Fitting a minibinder to an N-acetyltransferase

This site on an N-acetyltransferase from Bacillota poses a mixed chemical problem. A binder must satisfy the backbone of an exposed strand and a glycine-rich loop, then cover helices where greasy side chains lie among charged ones. No binder here has been made or assayed; all structures and outcomes are computed.

Target: MIRKIEKDDKELFLRLTRAFYASPAVLHSVPDSYHTAVFEEMMRSDVYAEGYFLLADDGTVSGYALLAKTYSHEAGGLVVWIEEIYTAPEARGKGLGSEFFTFLEKRYGGVARRLRLETEPENERAEALYRRLGFEALGYRPFYKELNCDERNV

Starting binder: RIDDPFSPADEITMQLAGPLKDLDEHRELFRILREAGEDDEEAIRRVREEMSEEIYQALLRVLSQ

Here is the predicted structure of the unmutated complex.
């Protein structure tokens, strides 16, 4: 089951994001304030970010997913990024991640112009799966530059 | 970053997201495929009996690829 993250969910959300960022799946830690900051942004507005809980069959909150939203001239409208999907170890392989993909198709079909995601270049299995789902690789090389000198902009 | 390993049942069910009406149908299909494991004939038989004709035909197309 899938449920939108709401204002009363702060403590639960922070536990899950801390667990994910402490896991082997995440190579680089972030300041703890970043987890609070993304929660507060999701509560302020759904323009940039949305968050969902992934629930096991018994209703236990067992993971979360985060979306980023952009407007793309090239795509002709709204683009929804699948930024993060995390499931707790005991809930993995039980269809939560795949249920979220179906949720996105139904939620954003006819609303968004694109779904986007990124995977490591060497992950041939994930690439093959995403191609079977109708994703196509973009030819752009991503670059980034840090703009903050400290934590004030968080 | 997606940290949820996709089983074969996940992968097949996700490919059927278009024909699936809602998340109840997604969960029903996923359960059938997980229980059938690698037995495609059992999966096909159960989907034909328990789900819509549209889902049945979509499953046949996906499994024939």
């Amino acid at each position: 089951m899938i449920r939108k993250i709401e204002k009363d969910d702060k403590e639960l959300f922070l536990r899950l994001t801390r667990a994910f960022y402490a896991s082997p799946a995440v190579l680089h830690s972030v300041p703890d304030s970043y987890h609070t900051a993304v929660f507060e942004e999701m509560m302020r507005s759904d323009v940039y970010a949305e968050g969902y809980f992934l629930l096991a069959d018994d209703g236990t909150v067992s993971g979360y997913a985060l979306l980023a939203k952009t407007y793309s001239h090239e795509a002709g409208g709204l683009v929804v990024w699948i930024e993060e999907i995390y499931t707790a170890p005991e809930a993995r392989g039980k269809g939560l991640g795949s249920e979220f993909f179906t949720f996105l198709e139904k939620r954003y079909g006819g609303v968004a112009r694109r779904l986007r995601l990124e995977t490591e270049p060497e992950n041939e299995r994930a690439e093959a799966l995403y191609r079977r789902l109708g994703f196509e690789a973009l030819g752009y090389r991503p670059f980034y530059k840090e703009l903050n000198c400290d934590e004030r902009n968080v | 970053r997606i940290d949820d390993p996709f089983s074969p049942a996940d992968e097949i069910t996700m490919q059927l997201a278009g024909p699936l009406k809602d998340l109840d149908e997604h969960r029903e299909l996923f359960r059938i495929l997980r229980e059938a494991g690698e037995d495609d004939e059992e999966a096909i038989r159960r989907v034909r009996e328990e789900m819509s004709e549209e889902i049945y035909q979509a499953l046949l197309r996906v499994l024939s690829q």

The 65-residue binder pairs its first residues with the target strand and rests two helices against the target's helices. Each mutant is built from the running best and compared with it, and mutations always refer to the binder.

Problem: Describe the change in predicted affinity resulting from D3F, D4F, A17P and F30Y.

Solution: Predicted affinity falls sharply, with no reliable placement on the target. Binder D3 forms a salt bridge with target R92, and D4 hydrogen-bonds to the backbone of target G93 and G97. Phenylalanine can do neither, and proline may distort the first helix, but these effects cannot be separated.

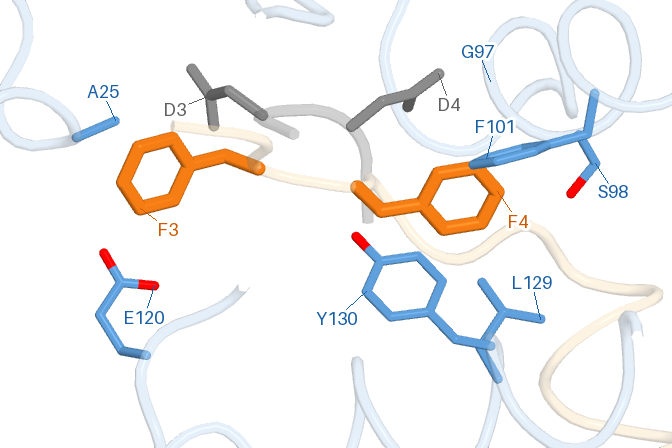
D3F and D4F near target A25, G97 and F101, with old side chains gray, new ones orange and target residues blue. Throughout, dashed lines are the polar contacts of just the one model drawn; the discussion ignores those that don't recur across predictions.

Problem: Predict the outcome of D10H, E11Y, H26Q and R27Y on complex formation.

Solution: Complex formation is predicted to be strongly disfavoured, and the pose becomes uncertain. Binder D10 and H26 hydrogen-bond to target S98, while E11 pairs with target R125 and R132, and R27 with target E99. Disturbing so much of this polar network probably costs too much.

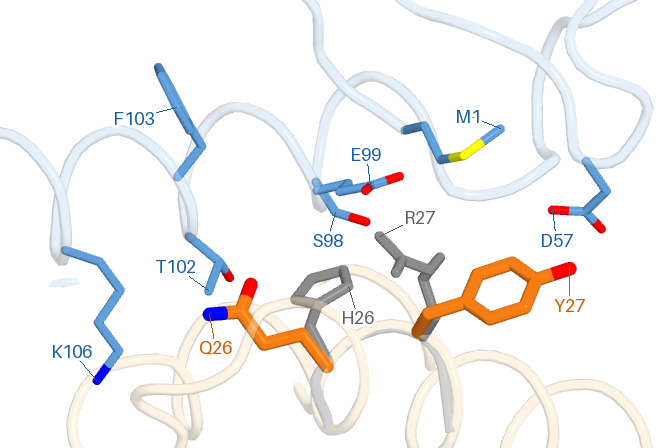
H26Q and R27Y, overlaid on the earlier pose, near target S98, E99 and T102.

Problem: Say we engineer R1E, E11Q, K21N and R27Y into the binder. Gain, loss or no real change in predicted binding?

Solution: A large loss, leaving no dependable pose. Binder R1 lies against target F20 and V26, whereas K21 only grazes target K106. Neutralizing E11 and R27 removes their salt bridges, a plausible contributor.

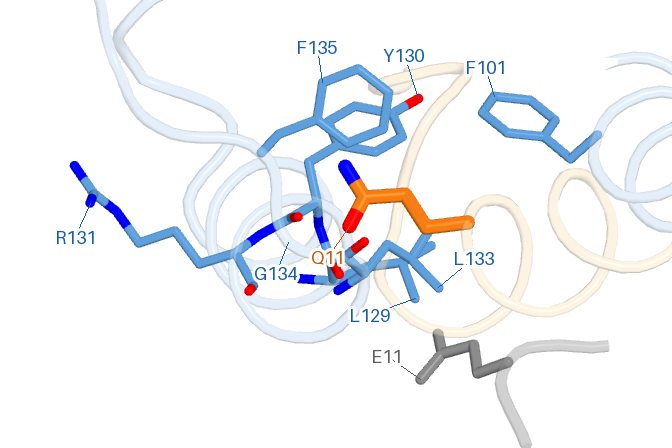
E11Q, overlaid on the earlier pose, near target L129 and L133.

Problem: Should I expect D3Q, A17T, H26F and F30L to boost binding?

Solution: No, expect a steep decline, with the binder's position unresolved. Binder D3 gives up the charge facing target R92, H26 loses the nitrogens that can bond to target S98 and T102, and F30 loses the ring covering target K94 and G95. Any of these could matter.

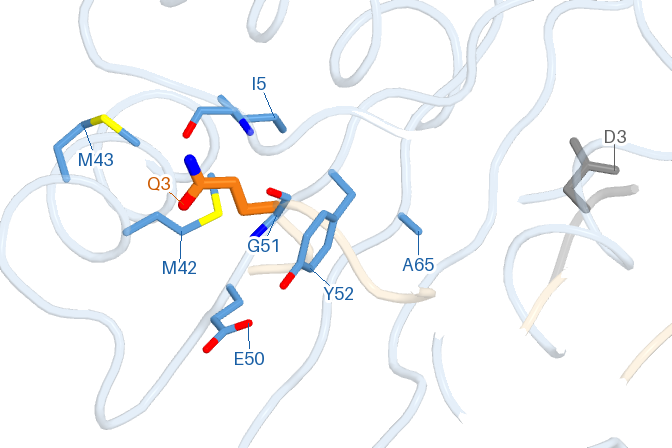
D3Q, overlaid on the earlier pose, with target M42, E50 and Y52.

Problem: What consequence does E11L have for predicted binding?

Solution: It becomes much weaker, and no convincing complex emerges. Binder E11 touches target L129, which leucine might suit, but also bridges to target R125 and R132. Since this mutation stands alone, it suggests that the negative charge is worth more here than extra hydrophobic surface.

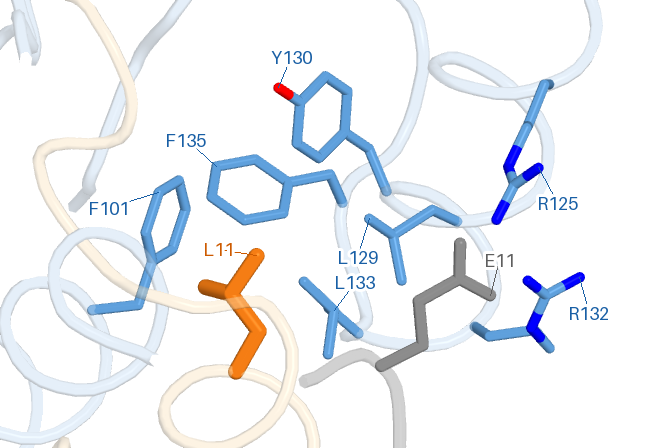
E11L, overlaid on the earlier pose, near target R125, L129 and R132.

Problem: Describe the change in predicted affinity resulting from I2A, D3N, E11K and L23F.

Solution: Predicted affinity drops steeply, without a trustworthy pose. Alanine offers less than binder I2 for packing against target I85 and F101, D3N removes a charge, and E11K puts a positive group beside the target's arginines. The blame may be shared.

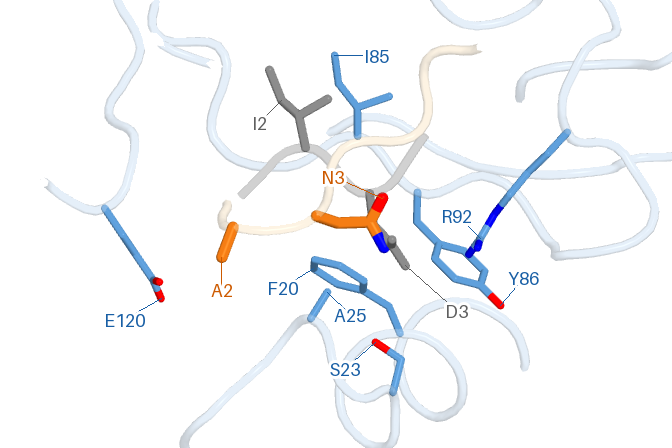
D3N and I2A near target F20, I85 and R92.

Problem: Predict the outcome of D4E on complex formation.

Solution: Complex formation is predicted to be favoured, and D4E is carried forward. The longer side chain trades hydrogen bonds with the backbone of target G93 and G97 for one with target T87, still touching G97. Binder I2 gains target I82, while D3 loses contact with target Y86 and T87. Extra reach with the same charge may suit this loop, though the mixed contact changes do not settle why.

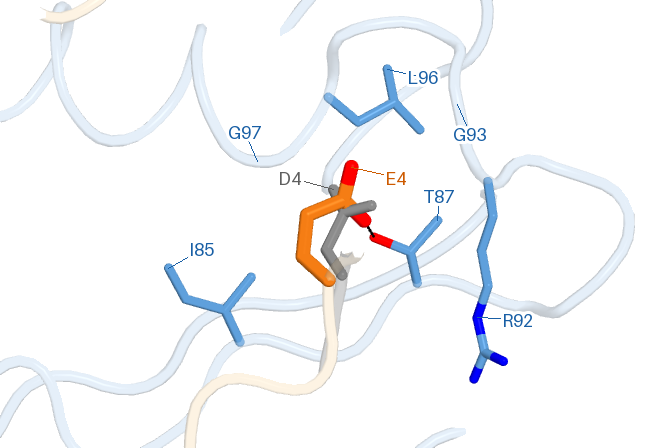
D4E near target T87, G93 and G97.

Problem: Say we engineer P5E, A17M, G18S and E28A into the binder. Gain, loss or no real change in predicted binding?

Solution: A gain, and all four join the running best. Unlike proline, binder E5 has a backbone NH, and its backbone now bonds with that of target G93. M17 reaches the hydrophobic target F101, S18 hydrogen-bonds to target E105, and position 28 stays off the interface. Binder D3 recovers its lost contacts, while I2, F6 and Q15 shed some packing. No one mutation can claim the credit.

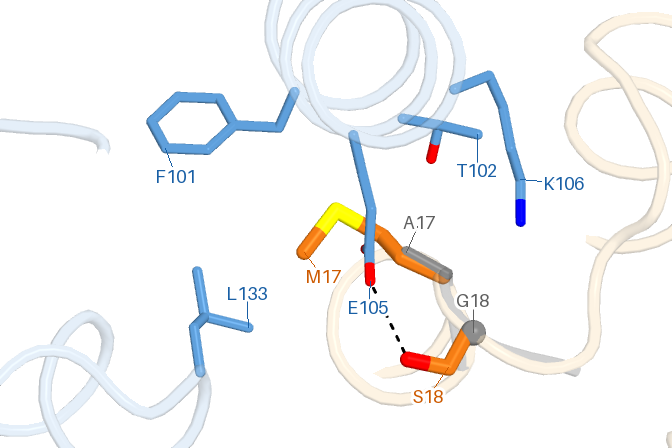
A17M and G18S near target F101, E105 and K106.

Problem: Should I expect I2L, F6H, Q15A and K21S to boost binding?

Solution: No, expect a severe decline and an uncertain pose. Binder I2 and F6 both meet target F101, and Q15 rests on target R132. Changing the branching at position 2 and making ring 6 polar may spoil this hydrophobic cluster.

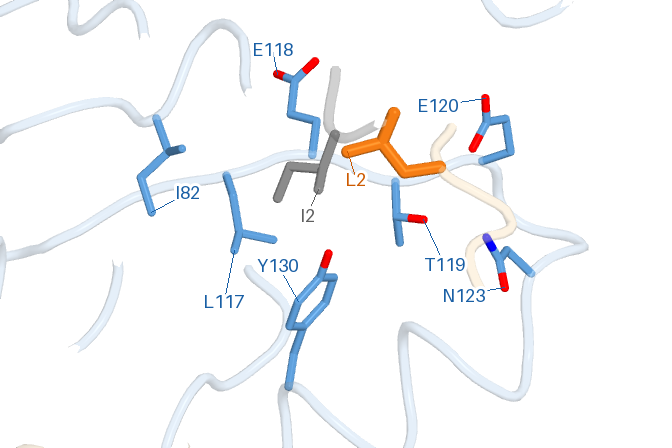
I2L, overlaid on the earlier pose, near target I82, L117 and Y130.

Problem: What consequence do R1P, D3P, F6I and H26L have for predicted binding?

Solution: It becomes far weaker, with no settled docking. Binder R1 pairs through its backbone with target E83 and I85, and D3 with target I85 and T87. Prolines probably disrupt that pairing, although the changes to F6 and H26 could also contribute.

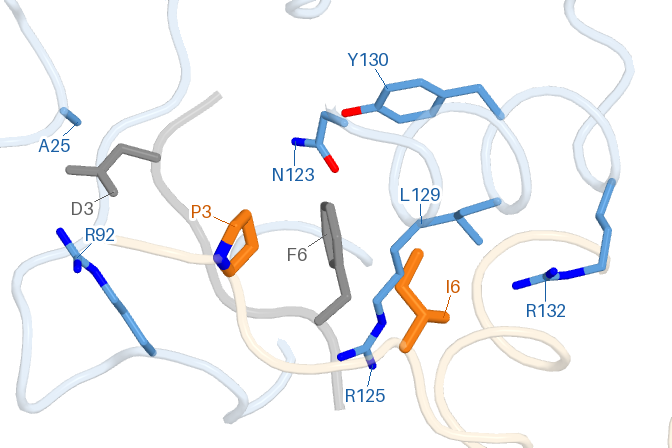
F6I and D3P, overlaid on the earlier pose, near target A25, R92 and L129.

Problem: Describe the change in predicted affinity resulting from P8R, T13S, P19T and R34D.

Solution: Predicted affinity rises, and the set is kept. None of these positions touches the target consistently, before or after. Binder S7 gains a hydrogen bond to the backbone of target G93, while S18 loses one to target K106. Removing prolines may let the first helix settle differently, but the contacts do not explain the gain.

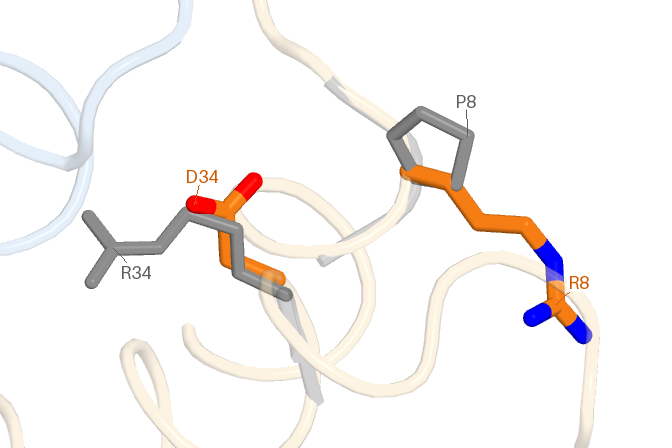
R34D and P8R, with no target residue close enough to draw.

Problem: Predict the outcome of E5L, E11T, S13N and S18A on complex formation.

Solution: Complex formation is predicted to be heavily disfavoured, with no credible pose. Binder E5 loses its negative charge beside target R92, and S18 loses the hydroxyl that bonds to target E105. E11T again removes the arginines' partner, which may be enough by itself.

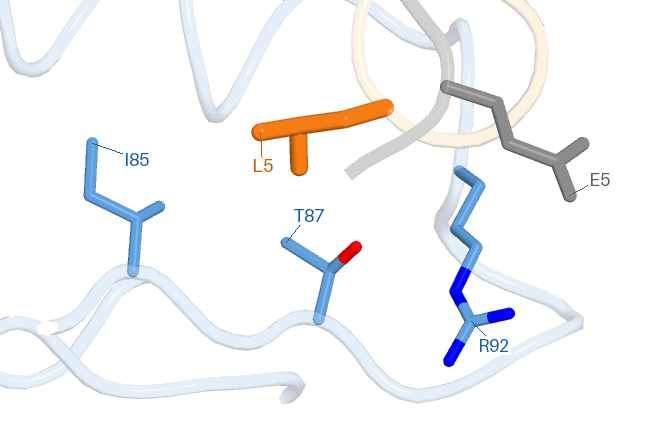
E5L near target T87 and R92.

Problem: Say we engineer I2V, F6I, Q15G and F30E into the binder. Gain, loss or no real change in predicted binding?

Solution: A large loss, and the binder cannot be placed reliably. Every replacement is smaller, including those at binder I2, against target I85, and F6, against target L129. Thinner packing is a plausible cause, and glycine may also loosen the helix.

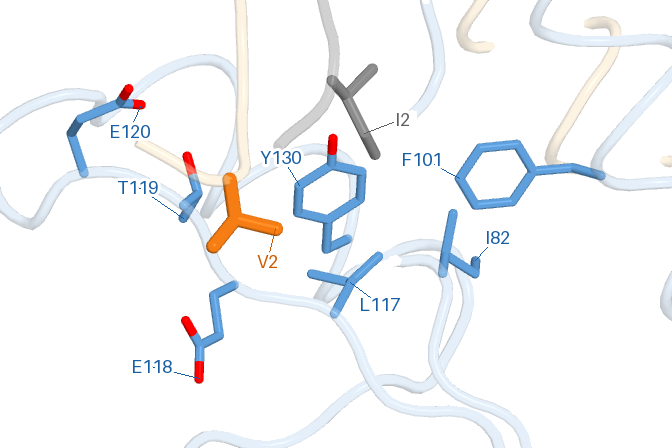
I2V, overlaid on the earlier pose, near target I82, F101 and Y130.

Problem: Should I expect L23M to boost binding?

Solution: No, expect a decline. Binder L23 sits against target T102 and F103; methionine keeps these contacts and adds target E99. The added contact does not explain the result, but branched leucine may fit more snugly than flexible methionine.

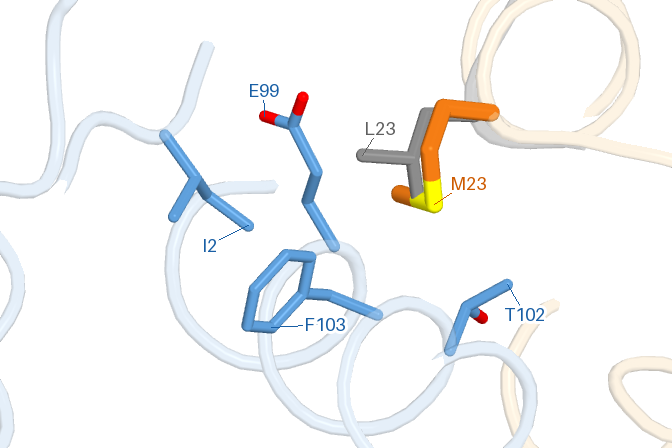
L23M near target E99, T102 and F103.

Problem: What consequence do I2K, D3K, L20K and R27L have for predicted binding?

Solution: It becomes much weaker, and the pose is unresolved. Lysine puts charge where binder I2 meets target I85 and F101, and likely repels target R92 from position 3. R27L also removes the salt bridge to target E99, so no single cause stands out.

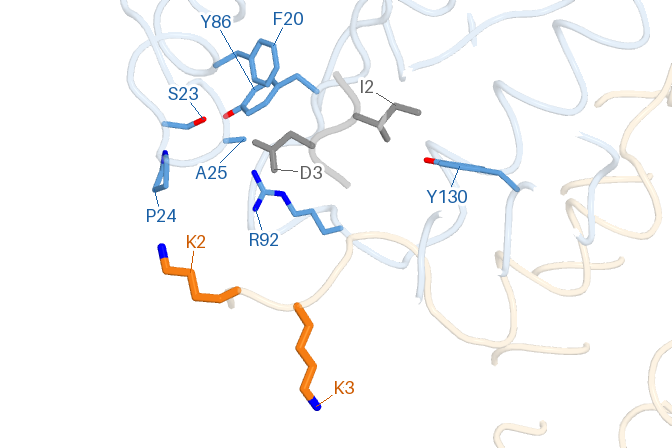
D3K and I2K, overlaid on the earlier pose, near target F20, Y86 and R92.

Problem: Describe the change in predicted affinity resulting from S7D, D10K, E11K and M14F.

Solution: Predicted affinity falls markedly, leaving no clear binding mode. Binder S7 and D10 hydrogen-bond to the backbone of target G93 and G95, respectively, and M14 nestles among target F101, L129 and L133. A rigid ring may crowd that spot, while E11K again reverses the charge facing the arginines.

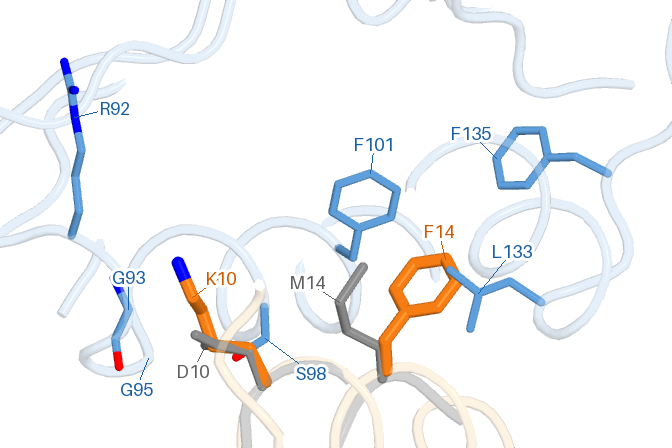
D10K and M14F, overlaid on the earlier pose, near target G95, S98 and F101.

The best design overall carries D4E, P5E, P8R, T13S, A17M, G18S, P19T, E28A and R34D. It is predicted to bind far better than the start, with a confidently modelled interface in which binder E4 bonds to both target T87 and the backbone of G93 and G97.

Final binder: RIDEEFSRADEISMQLMSTLKDLDEHRALFRILDEAGEDDEEAIRRVREEMSEEIYQALLRVLSQ

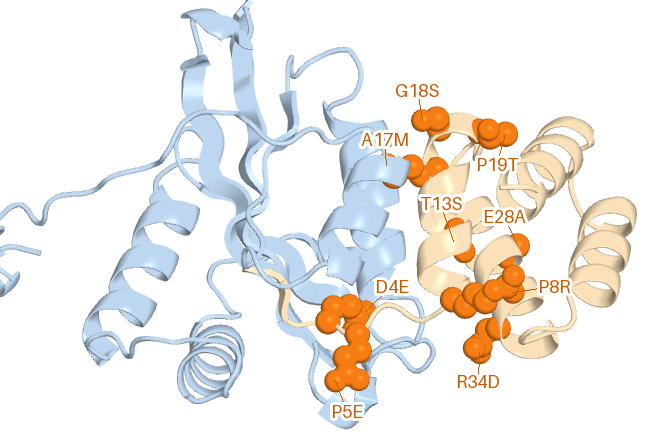
The final complex, with the target pale blue, the binder pale orange and side chains that differ from the start as orange spheres.

The predictions favour a binder whose first residues pair with the target strand from E83 to T87, with hydrophobic I2 against target I85 and acidic D3 beside target R92. They favour hydrogen bonding from binder E4, E5, S7 and D10 around the target's glycine-rich loop, and an acid at position 11 facing target R125 and R132. Along the target helices, the preferred design places greasy F6, M14, M17 and L23 over target F101, F103, L129 and L133, flanked by polar S18, H26 and R27 and aromatic F30.

Single mutations give the firmest guidance: glutamate over aspartate at 4, glutamate over leucine at 11, and leucine over methionine at 23. More tentatively, since these changes come in groups, the predictions argue against prolines in the binder's strand, positive charge facing the target's arginines, and smaller or more polar side chains at the hydrophobic contacts.